# A nanobody interface with a glutaredoxin family protein

The target is a glutaredoxin family protein.

Target sequence: MANIQHVEGQDKGKVLIYTLSTCSWCKKTKRLLKDLKVAYDYIDVDLEDMEEQDRLELIIMKFNPRASFPTIVINDTESINGYKPREIKERFK

Starting nanobody (VHH) sequence: QLQLVESGGGLVQAGGSMRLSCAASRNATFASMGWHRQAPGKQRELVAKIVSEHLIYADSVKGRFTISRDNTKNTVYLQMNSLKVEDTAVYYCAALSRETPLRYWGQGTQVTVSS

Backbone model:
Amino acid sequence: MANIQHVEGQDKGKVLIYTLSTCSWCKKTKRLLKDLKVAYDYIDVDLEDMEEQDRLELIIMKFNPRASFPTIVINDTESINGYKPREIKERFK
Amino acid sequence: QLQLVESGGGLVQAGGSMRLSCAASRNATFASMGWHRQAPGKQRELVAKIVSEHLIYADSVKGRFTISRDNTKNTVYLQMNSLKVEDTAVYYCAALSRETPLRYWGQGTQVTVSS
């Protein structure tokens, strides 16, 4: 089972970010959401065991065919694929 | 049938280098491709993999091993430098297919690092 981390903020819907612990763009995305005071959850995919990484990668590809990081999934239905500060600010304003 | 065909492997002295290759028998879309290894009496562990444009390495091989793939994205390579006796294992190519969400495994190739 994935290790989901929670960051407190304003409830702007279900926000789940798939990240890598060493990814610069993932860190920038987390910083932006914190600055916007958006509540979100994240999973550092690279810190999960082999079976869980496989499961998470397949889930990510359903939203983001390139399986790139970060992938921000909103309400289990839409995603923002990558560090896109203008799009992120617009979506959570 | 999709098959992963490995090449490389063999005997090398500590401090030496070796390059492994793995090719898919036909074009396919993979969520990831990479290498795992299993030393005697140990569980199979991730060595390195490519997910999209991201490279993921086990801590024990960072700085010594480099994973890459060719322009077709159906062949993956593992360049192993500064080899240690602890790197002795059977190395398996692995790929995770999007279309059939199963992990495919190669047959494995022995890498033996002698002191």
């Amino acid at each position: 089972m994935a290790n989901i981390q929670h960051v407190e903020g304003q409830d702007k819907g279900k926000v789940l970010i798939y990240t890598l612990s060493t990814c610069s763009w993932c860190k920038k995305t987390k910083r932006l959401l914190k600055d916007l005071k958006v509540a979100y959850d994240y999973i550092d995919v690279d810190l999960e065991d082999m079976e869980e990484q496989d499961r998470l990668e397949l889930i990510i590809m359903k939203f983001n065919p390139r399986a790139s990081f970060p992938t921000i999934v909103i309400n289990d239905t839409e995603s923002i694929n990558g560090y896109k500060p203008r799009e992120i600010k617009e979506r959570f304003k | 049938q999709l098959q992963l065909v490995e090449s490389g492997g063999g005997l090398v002295q500590a401090g030496g280098s070796m390059r492994l290759s793995c090719a898919a028998s036909r074009n396919a879309t993979f969520a990831s491709m990479g290498w795992h290894r299993q030393a005697p009496g140990k569980q199979r562990e991730l060595v390195a993999k490519i997910v999209s444009e991201h490279l993921i390495y086990a801590d024990s091989v960072k700085g010594r091993f480099t994973i890459s793939r060719d322009n077709t994205k159906n062949t993956v390579y593992l360049q192993m430098n500064s080899l240690k006796v602890e790197d002795t294992a059977v190395y398996y190519c692995a790929a995770l297919s999007r279309e059939t969400p199963l992990r495919y495994w190669g047959q494995g190739t022995q890498v033996t690092v002698s002191s």

Every structure and outcome described here comes from prediction, and none from a measurement of binding.

## CDR contacts around target E57 and the R66–F69 loop

The first mutant combines the binder edits S52Q and R103N (numbered sequentially along the chain), and the modelled interface deteriorates sharply against the starting design. Originally, S52 in CDR2 hydrogen-bonds to the backbone of target R66 and rests against target S68, while R103 in CDR3 forms a salt bridge with target D54. Glutamine lengthens the first side chain and asparagine removes the charge of the second, so either could be responsible. The starting design remains the template, the best design so far, on which each mutant is built.

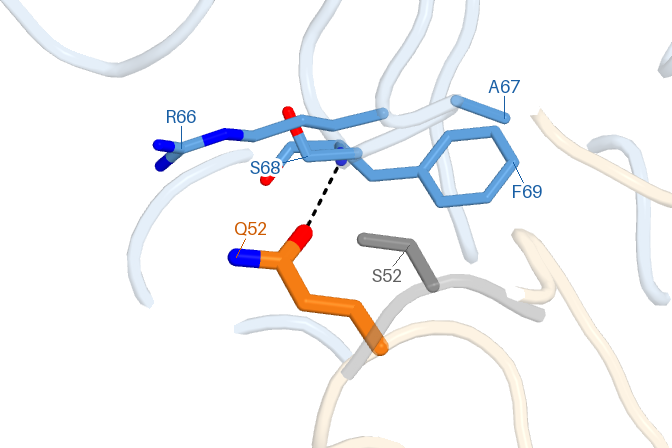
Binder edit S52Q, with the old side chain in gray, the new one in orange, and target R66, A67, S68 and F69 in blue. In every panel, a dashed line is a polar contact in that particular model; some don't hold up in repeat predictions, and the text doesn't count them.

S32R with H54Q also brings a large deterioration. In the template, S32 in CDR1 hydrogen-bonds to target E57, and H54 in CDR2 lies against target L20 and F69. Arginine might complement the glutamate's charge but needs far more room than serine, and glutamine lacks histidine's flat ring. The mutant cannot be placed reliably on the target, so both explanations remain inferences.

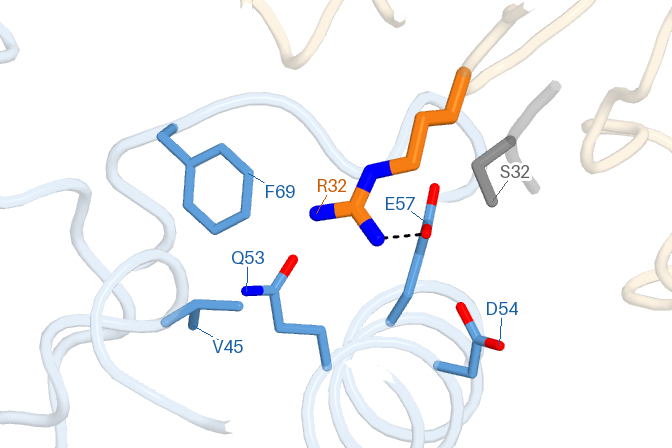
Binder edit S32R, with target V45, Q53, D54, E57 and F69.

With V51K alone, the modelled interface deteriorates severely. This CDR2 valine sits against target E57 and F69, spanning a helix and a loop. Although lysine could in principle pair with the glutamate, the result suggests that a long, charged side chain is poorly accommodated beside the phenylalanine ring.

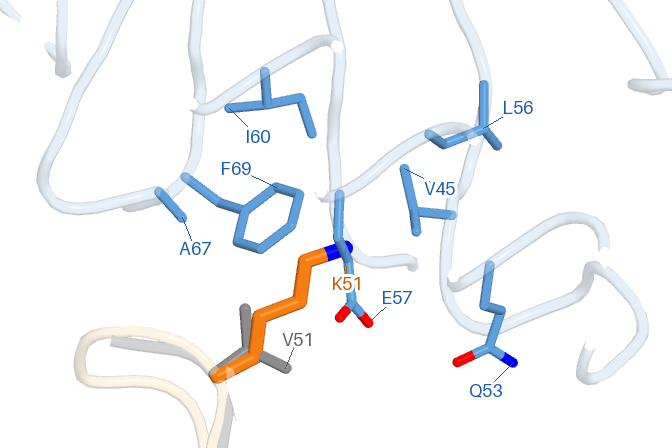
Binder edit V51K laid onto the template's pose, among target residues including E57, I60, A67 and F69.

The CDR3 edit L96F makes the modelled interface deteriorate. Binder L96 leans on the target helix at E57 and L58. Phenylalanine is also hydrophobic, so the likely difficulty is shape: a broad, rigid ring may not settle where the branched leucine does.

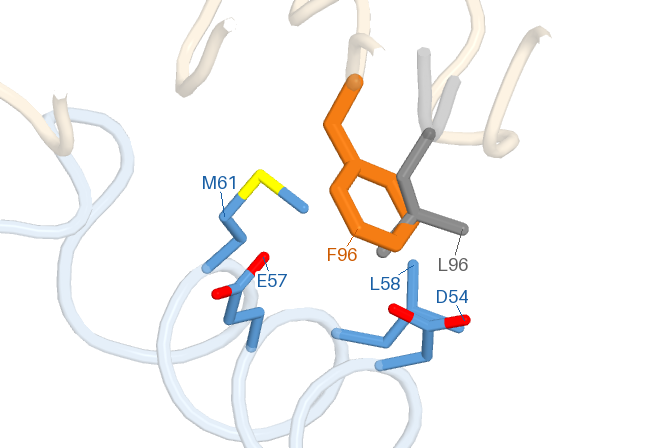
Binder edit L96F, with target D54, E57, L58 and M61.

When S32D is paired with E53Y, the deterioration is large. Aspartate puts a negative charge where binder S32 hydrogen-bonds to target E57, which probably causes repulsion. Tyrosine, meanwhile, cannot reproduce the salt bridge from binder E53 in CDR2 to target R66. This mutant does not separate the two effects.

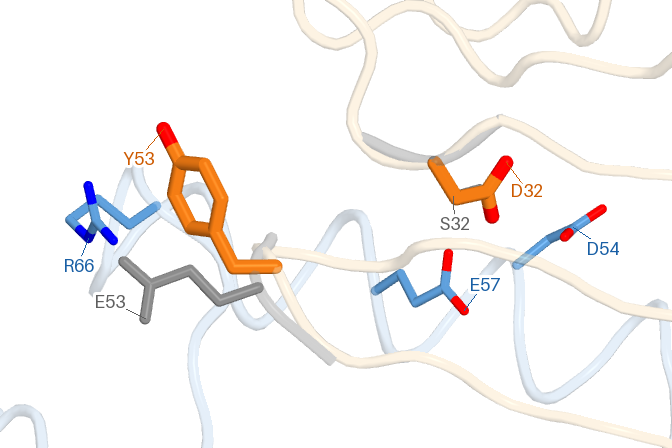
Binder edits S32D and E53Y laid onto the template's pose, with target D54, E57 and R66.

Under S52Q by itself, the modelled interface deteriorates, though less than it does with R103N added. A hydrogen bond to the backbone of target R66 demands a particular distance and angle, which serine may meet more easily than the longer glutamine. The comparison also suggests that replacing binder R103 carries its own cost.

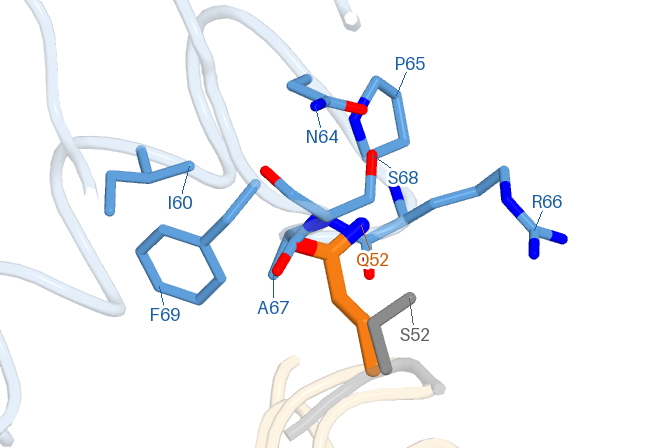
Binder edit S52Q laid onto the template's pose, with target I60 and N64 through F69.

S52T and H54F together cause the modelled interface to deteriorate. Threonine keeps a hydroxyl but adds a methyl group that may crowd the target loop at R66 and S68. Phenylalanine keeps a ring to offer target L20 and F69 but lacks histidine's hydrogen-bonding nitrogens. Without a dependable model of the complex, neither change can be singled out.

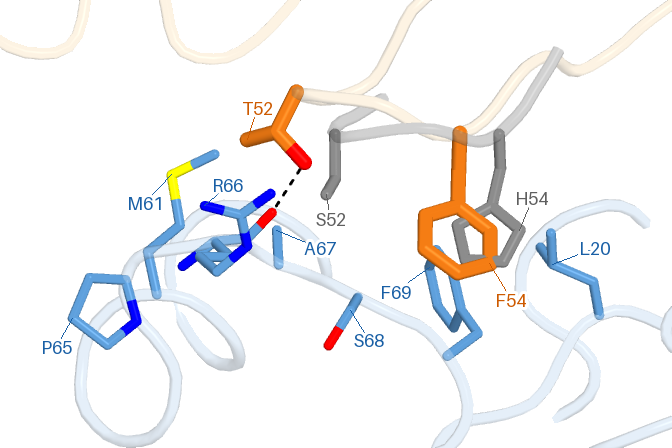
Binder edits S52T and H54F, with target residues including L20, R66, S68 and F69.

Combining K49N with L96F produces a steep deterioration, beyond that of L96F alone. In the template, K49 in CDR2 hydrogen-bonds to target Q53 and forms a salt bridge with target E57. Asparagine is shorter and uncharged, so the loss of these polar links plausibly accounts for the extra damage.

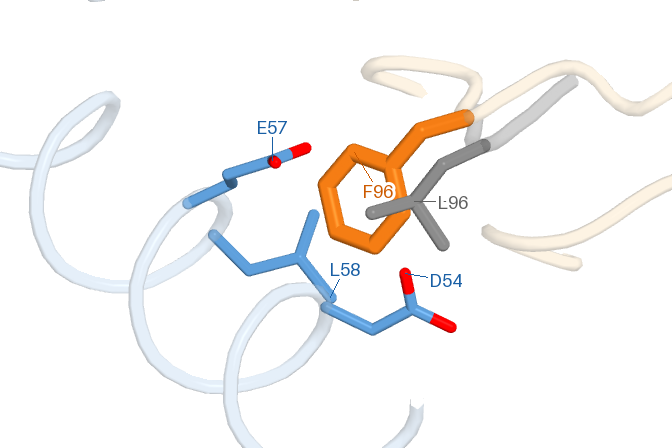
Binder edit L96F laid onto the template's pose, with target D54, E57 and L58.

With L96H, the modelled interface deteriorates greatly. Like phenylalanine, histidine brings a rigid ring to the place where leucine meets target E57 and L58, and it is also more polar. Taken together, the substitutions suggest that this site prefers an aliphatic side chain. None of the edits so far is carried forward.

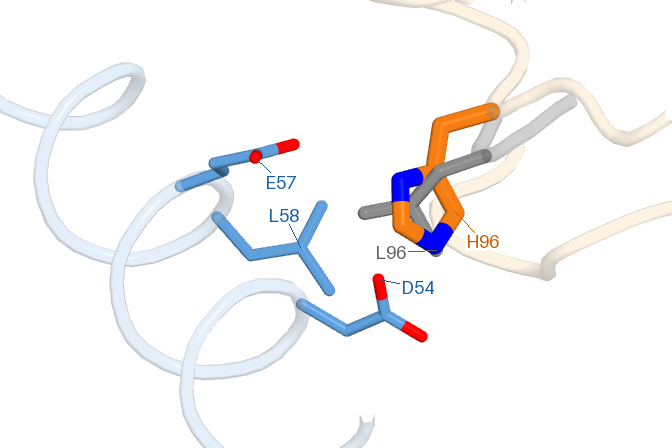
Binder edit L96H laid onto the template's pose, with target D54, E57 and L58.

## The helix face at target L58 and M61, and its neighbours

A31I in CDR1 and R98I in CDR3 are made together, and the modelled interface improves. Binder A31 touches only target M61, whereas I31 also reaches target L58. At binder position 98, isoleucine keeps the contact with target M61 while shedding arginine's charge. Fuller coverage of this hydrophobic patch is a reasonable explanation, although neither edit is tested alone. Both enter the template.

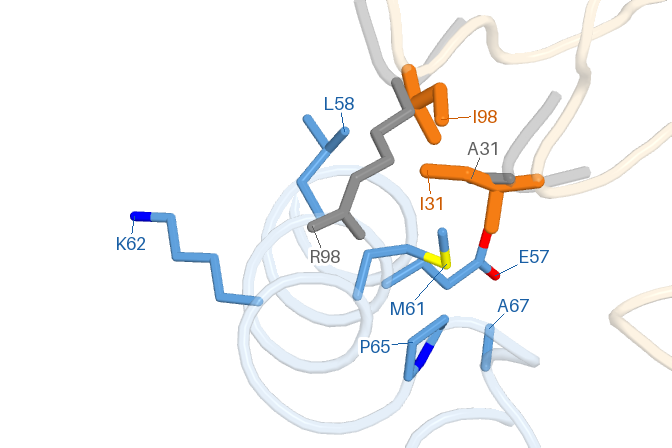
Binder edits A31I and R98I, with target residues including E57, L58 and M61.

On this template, S52H with R103Y leads to a severe deterioration. Histidine puts a ring where binder S52 approaches the backbone of target R66. Binder R103 here lies against target M50 and pairs with target D54, and tyrosine could supply packing but no positive charge. The result fits the earlier changes at both positions, and the edits are dropped.

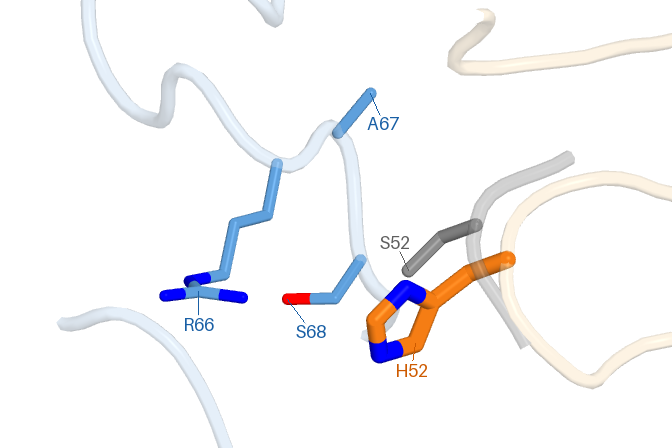
Binder edit S52H, with target R66, A67 and S68.

The CDR3 edits I98N and P101E improve the modelled interface. The contacts do not explain why: binder position 98 still meets target M61, and binder position 101 still meets target L58. Replacing proline may change how the loop bends, and polar side chains may suit partly exposed sites, but these are conjectures. Position 98 evidently need not be hydrophobic in this setting. Both edits are kept, alongside binder I31.

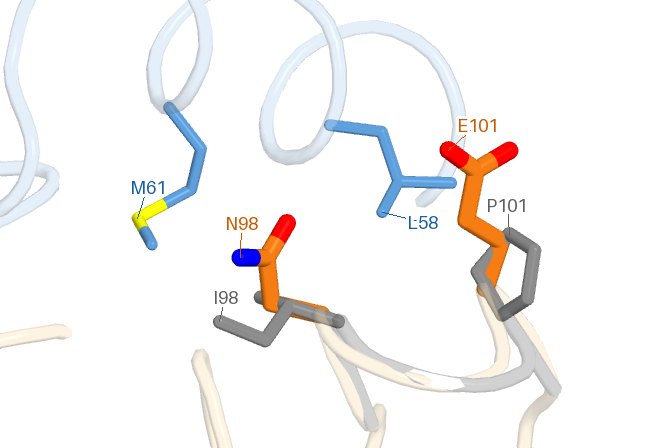
Binder edits I98N and P101E, with target L58 and M61.

## CDR2 between the target's helix and loop

E53N leaves the modelled interface essentially unchanged. The salt bridge from binder E53 to target R66 disappears, and the asparagine finds no lasting partner. That bridge therefore seems to contribute little, as often happens when water competes for both charges. The template retains E53.

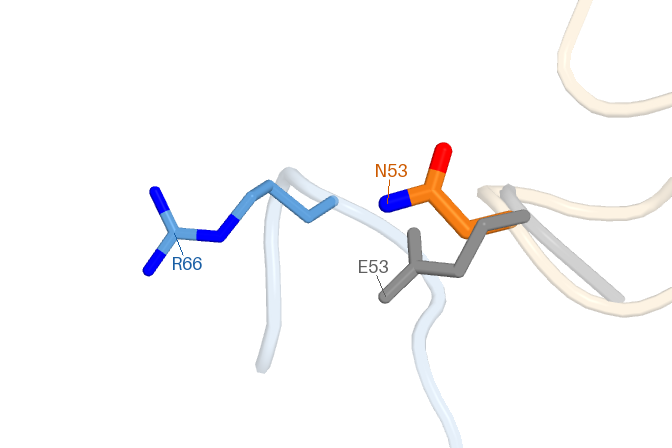
Binder edit E53N, with target R66.

After K49Q, the modelled interface deteriorates sharply. Glutamine could still donate a hydrogen bond, as binder K49 does to target Q53, but it is shorter and cannot form the salt bridge with target E57. This single edit points to lysine's charge and reach as important, and K49 stays. Set beside E53N, it shows how differently two salt-bridging residues can matter within one interface.

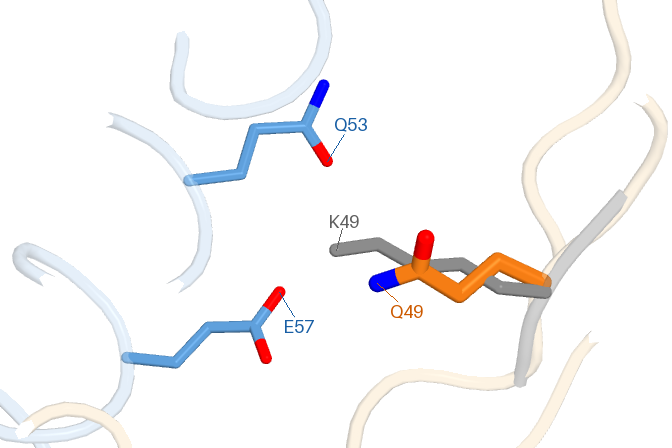
Binder edit K49Q laid onto the template's pose, with target Q53 and E57.

V51I brings an improvement in the modelled interface. Isoleucine preserves valine's contacts with target E57 and F69 and extends to target A67. It has the same branching near the backbone and one more carbon, which probably fills spare room between the target's helix and loop. I51 joins the template.

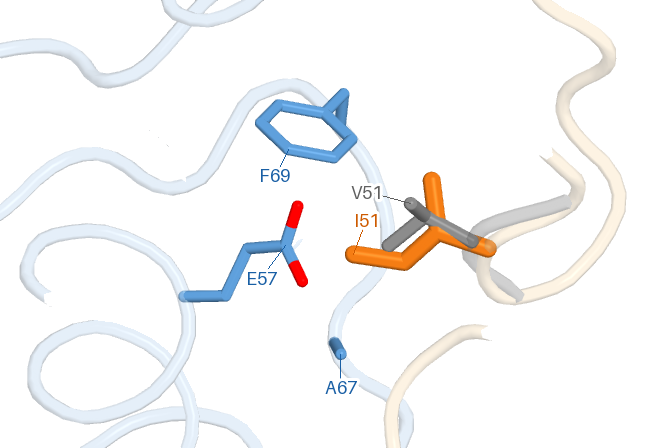
Binder edit V51I, with target E57, A67 and F69.

When I51W is combined with E53D, the modelled interface deteriorates greatly. Tryptophan still meets target E57 and F69, and trades target A67 for V45 and I60, while binder D53 fails to hold target R66. Elsewhere, binder L96 gains contact with target L58, but binder S52 comes away from target S68 and binder I56 from target D46. Since E53N is tolerated, the bulky tryptophan shifting the binder is the likelier cause, though it is not isolated. Neither edit is kept.

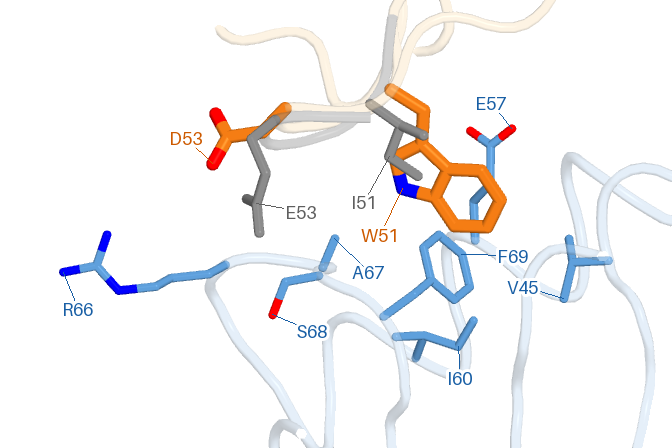
Binder edits I51W and E53D, with target residues including V45, E57, I60, R66 and F69.

K49T with E53D gives another large deterioration. Neither new side chain engages the target consistently, so the links from these positions to target Q53, E57 and R66 are lost. Binder I51 also parts from target A67, and binder H54 loses a hydrogen bond to the backbone of target F69 while gaining contact with target C23. The results for K49Q and E53N suggest that the missing lysine is the main cause. The template stays as it is.

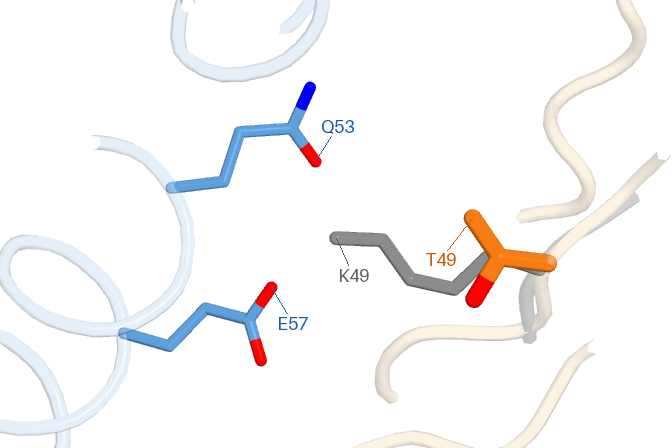
Binder edit K49T, with target Q53 and E57.

## The interface as a whole

The best design of the series carries A31I, V51I, R98N and P101E relative to the start. Its modelled interface is greatly improved and is predicted with confidence.

Final nanobody sequence: QLQLVESGGGLVQAGGSMRLSCAASRNATFISMGWHRQAPGKQRELVAKIISEHLIYADSVKGRFTISRDNTKNTVYLQMNSLKVEDTAVYYCAALSNETELRYWGQGTQVTVSS

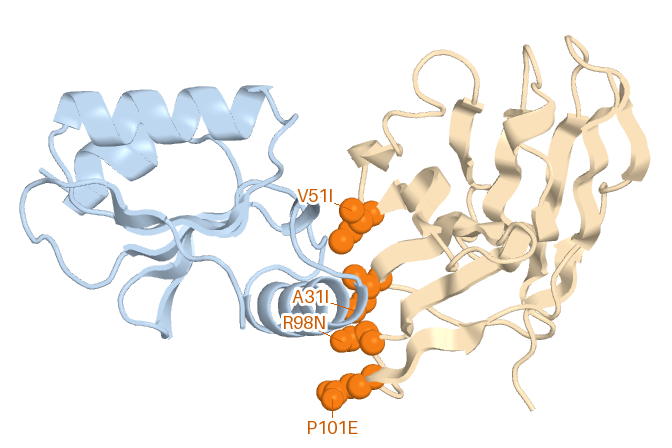
The whole final complex, with the target in pale blue, the binder in pale orange, and the side chains that differ from the start as orange spheres.

The predictions favor a binder that meets the target's acidic helix face with long, positive side chains: K49 for target E57 and Q53 and, on less direct evidence, R103 for target D54. They favor aliphatic packing nearby, with I51 against target E57, A67 and F69, and L96 against target D54 and E57. Binder I31, N98 and E101 cover the patch at target L58 and M61, although their support comes only from paired edits.

The preferred polar contacts include a small serine at binder position 52 for the backbone of target R66. Binder S32 and H54 also appear worth keeping, for target E57 and F69 respectively, but neither is changed alone. Binder H36 and W105 rest on target M50, and binder I56 on target D46, with no alternatives tested. Binder E53 can give up its salt bridge at little predicted cost.

On the binder, the predictions disfavor neutral replacements for K49, larger side chains at 52, rings at 96, and lysine or probably tryptophan at 51. Where extra bulk is added, they favor a modest aliphatic extension that leaves the neighbouring polar contacts in place.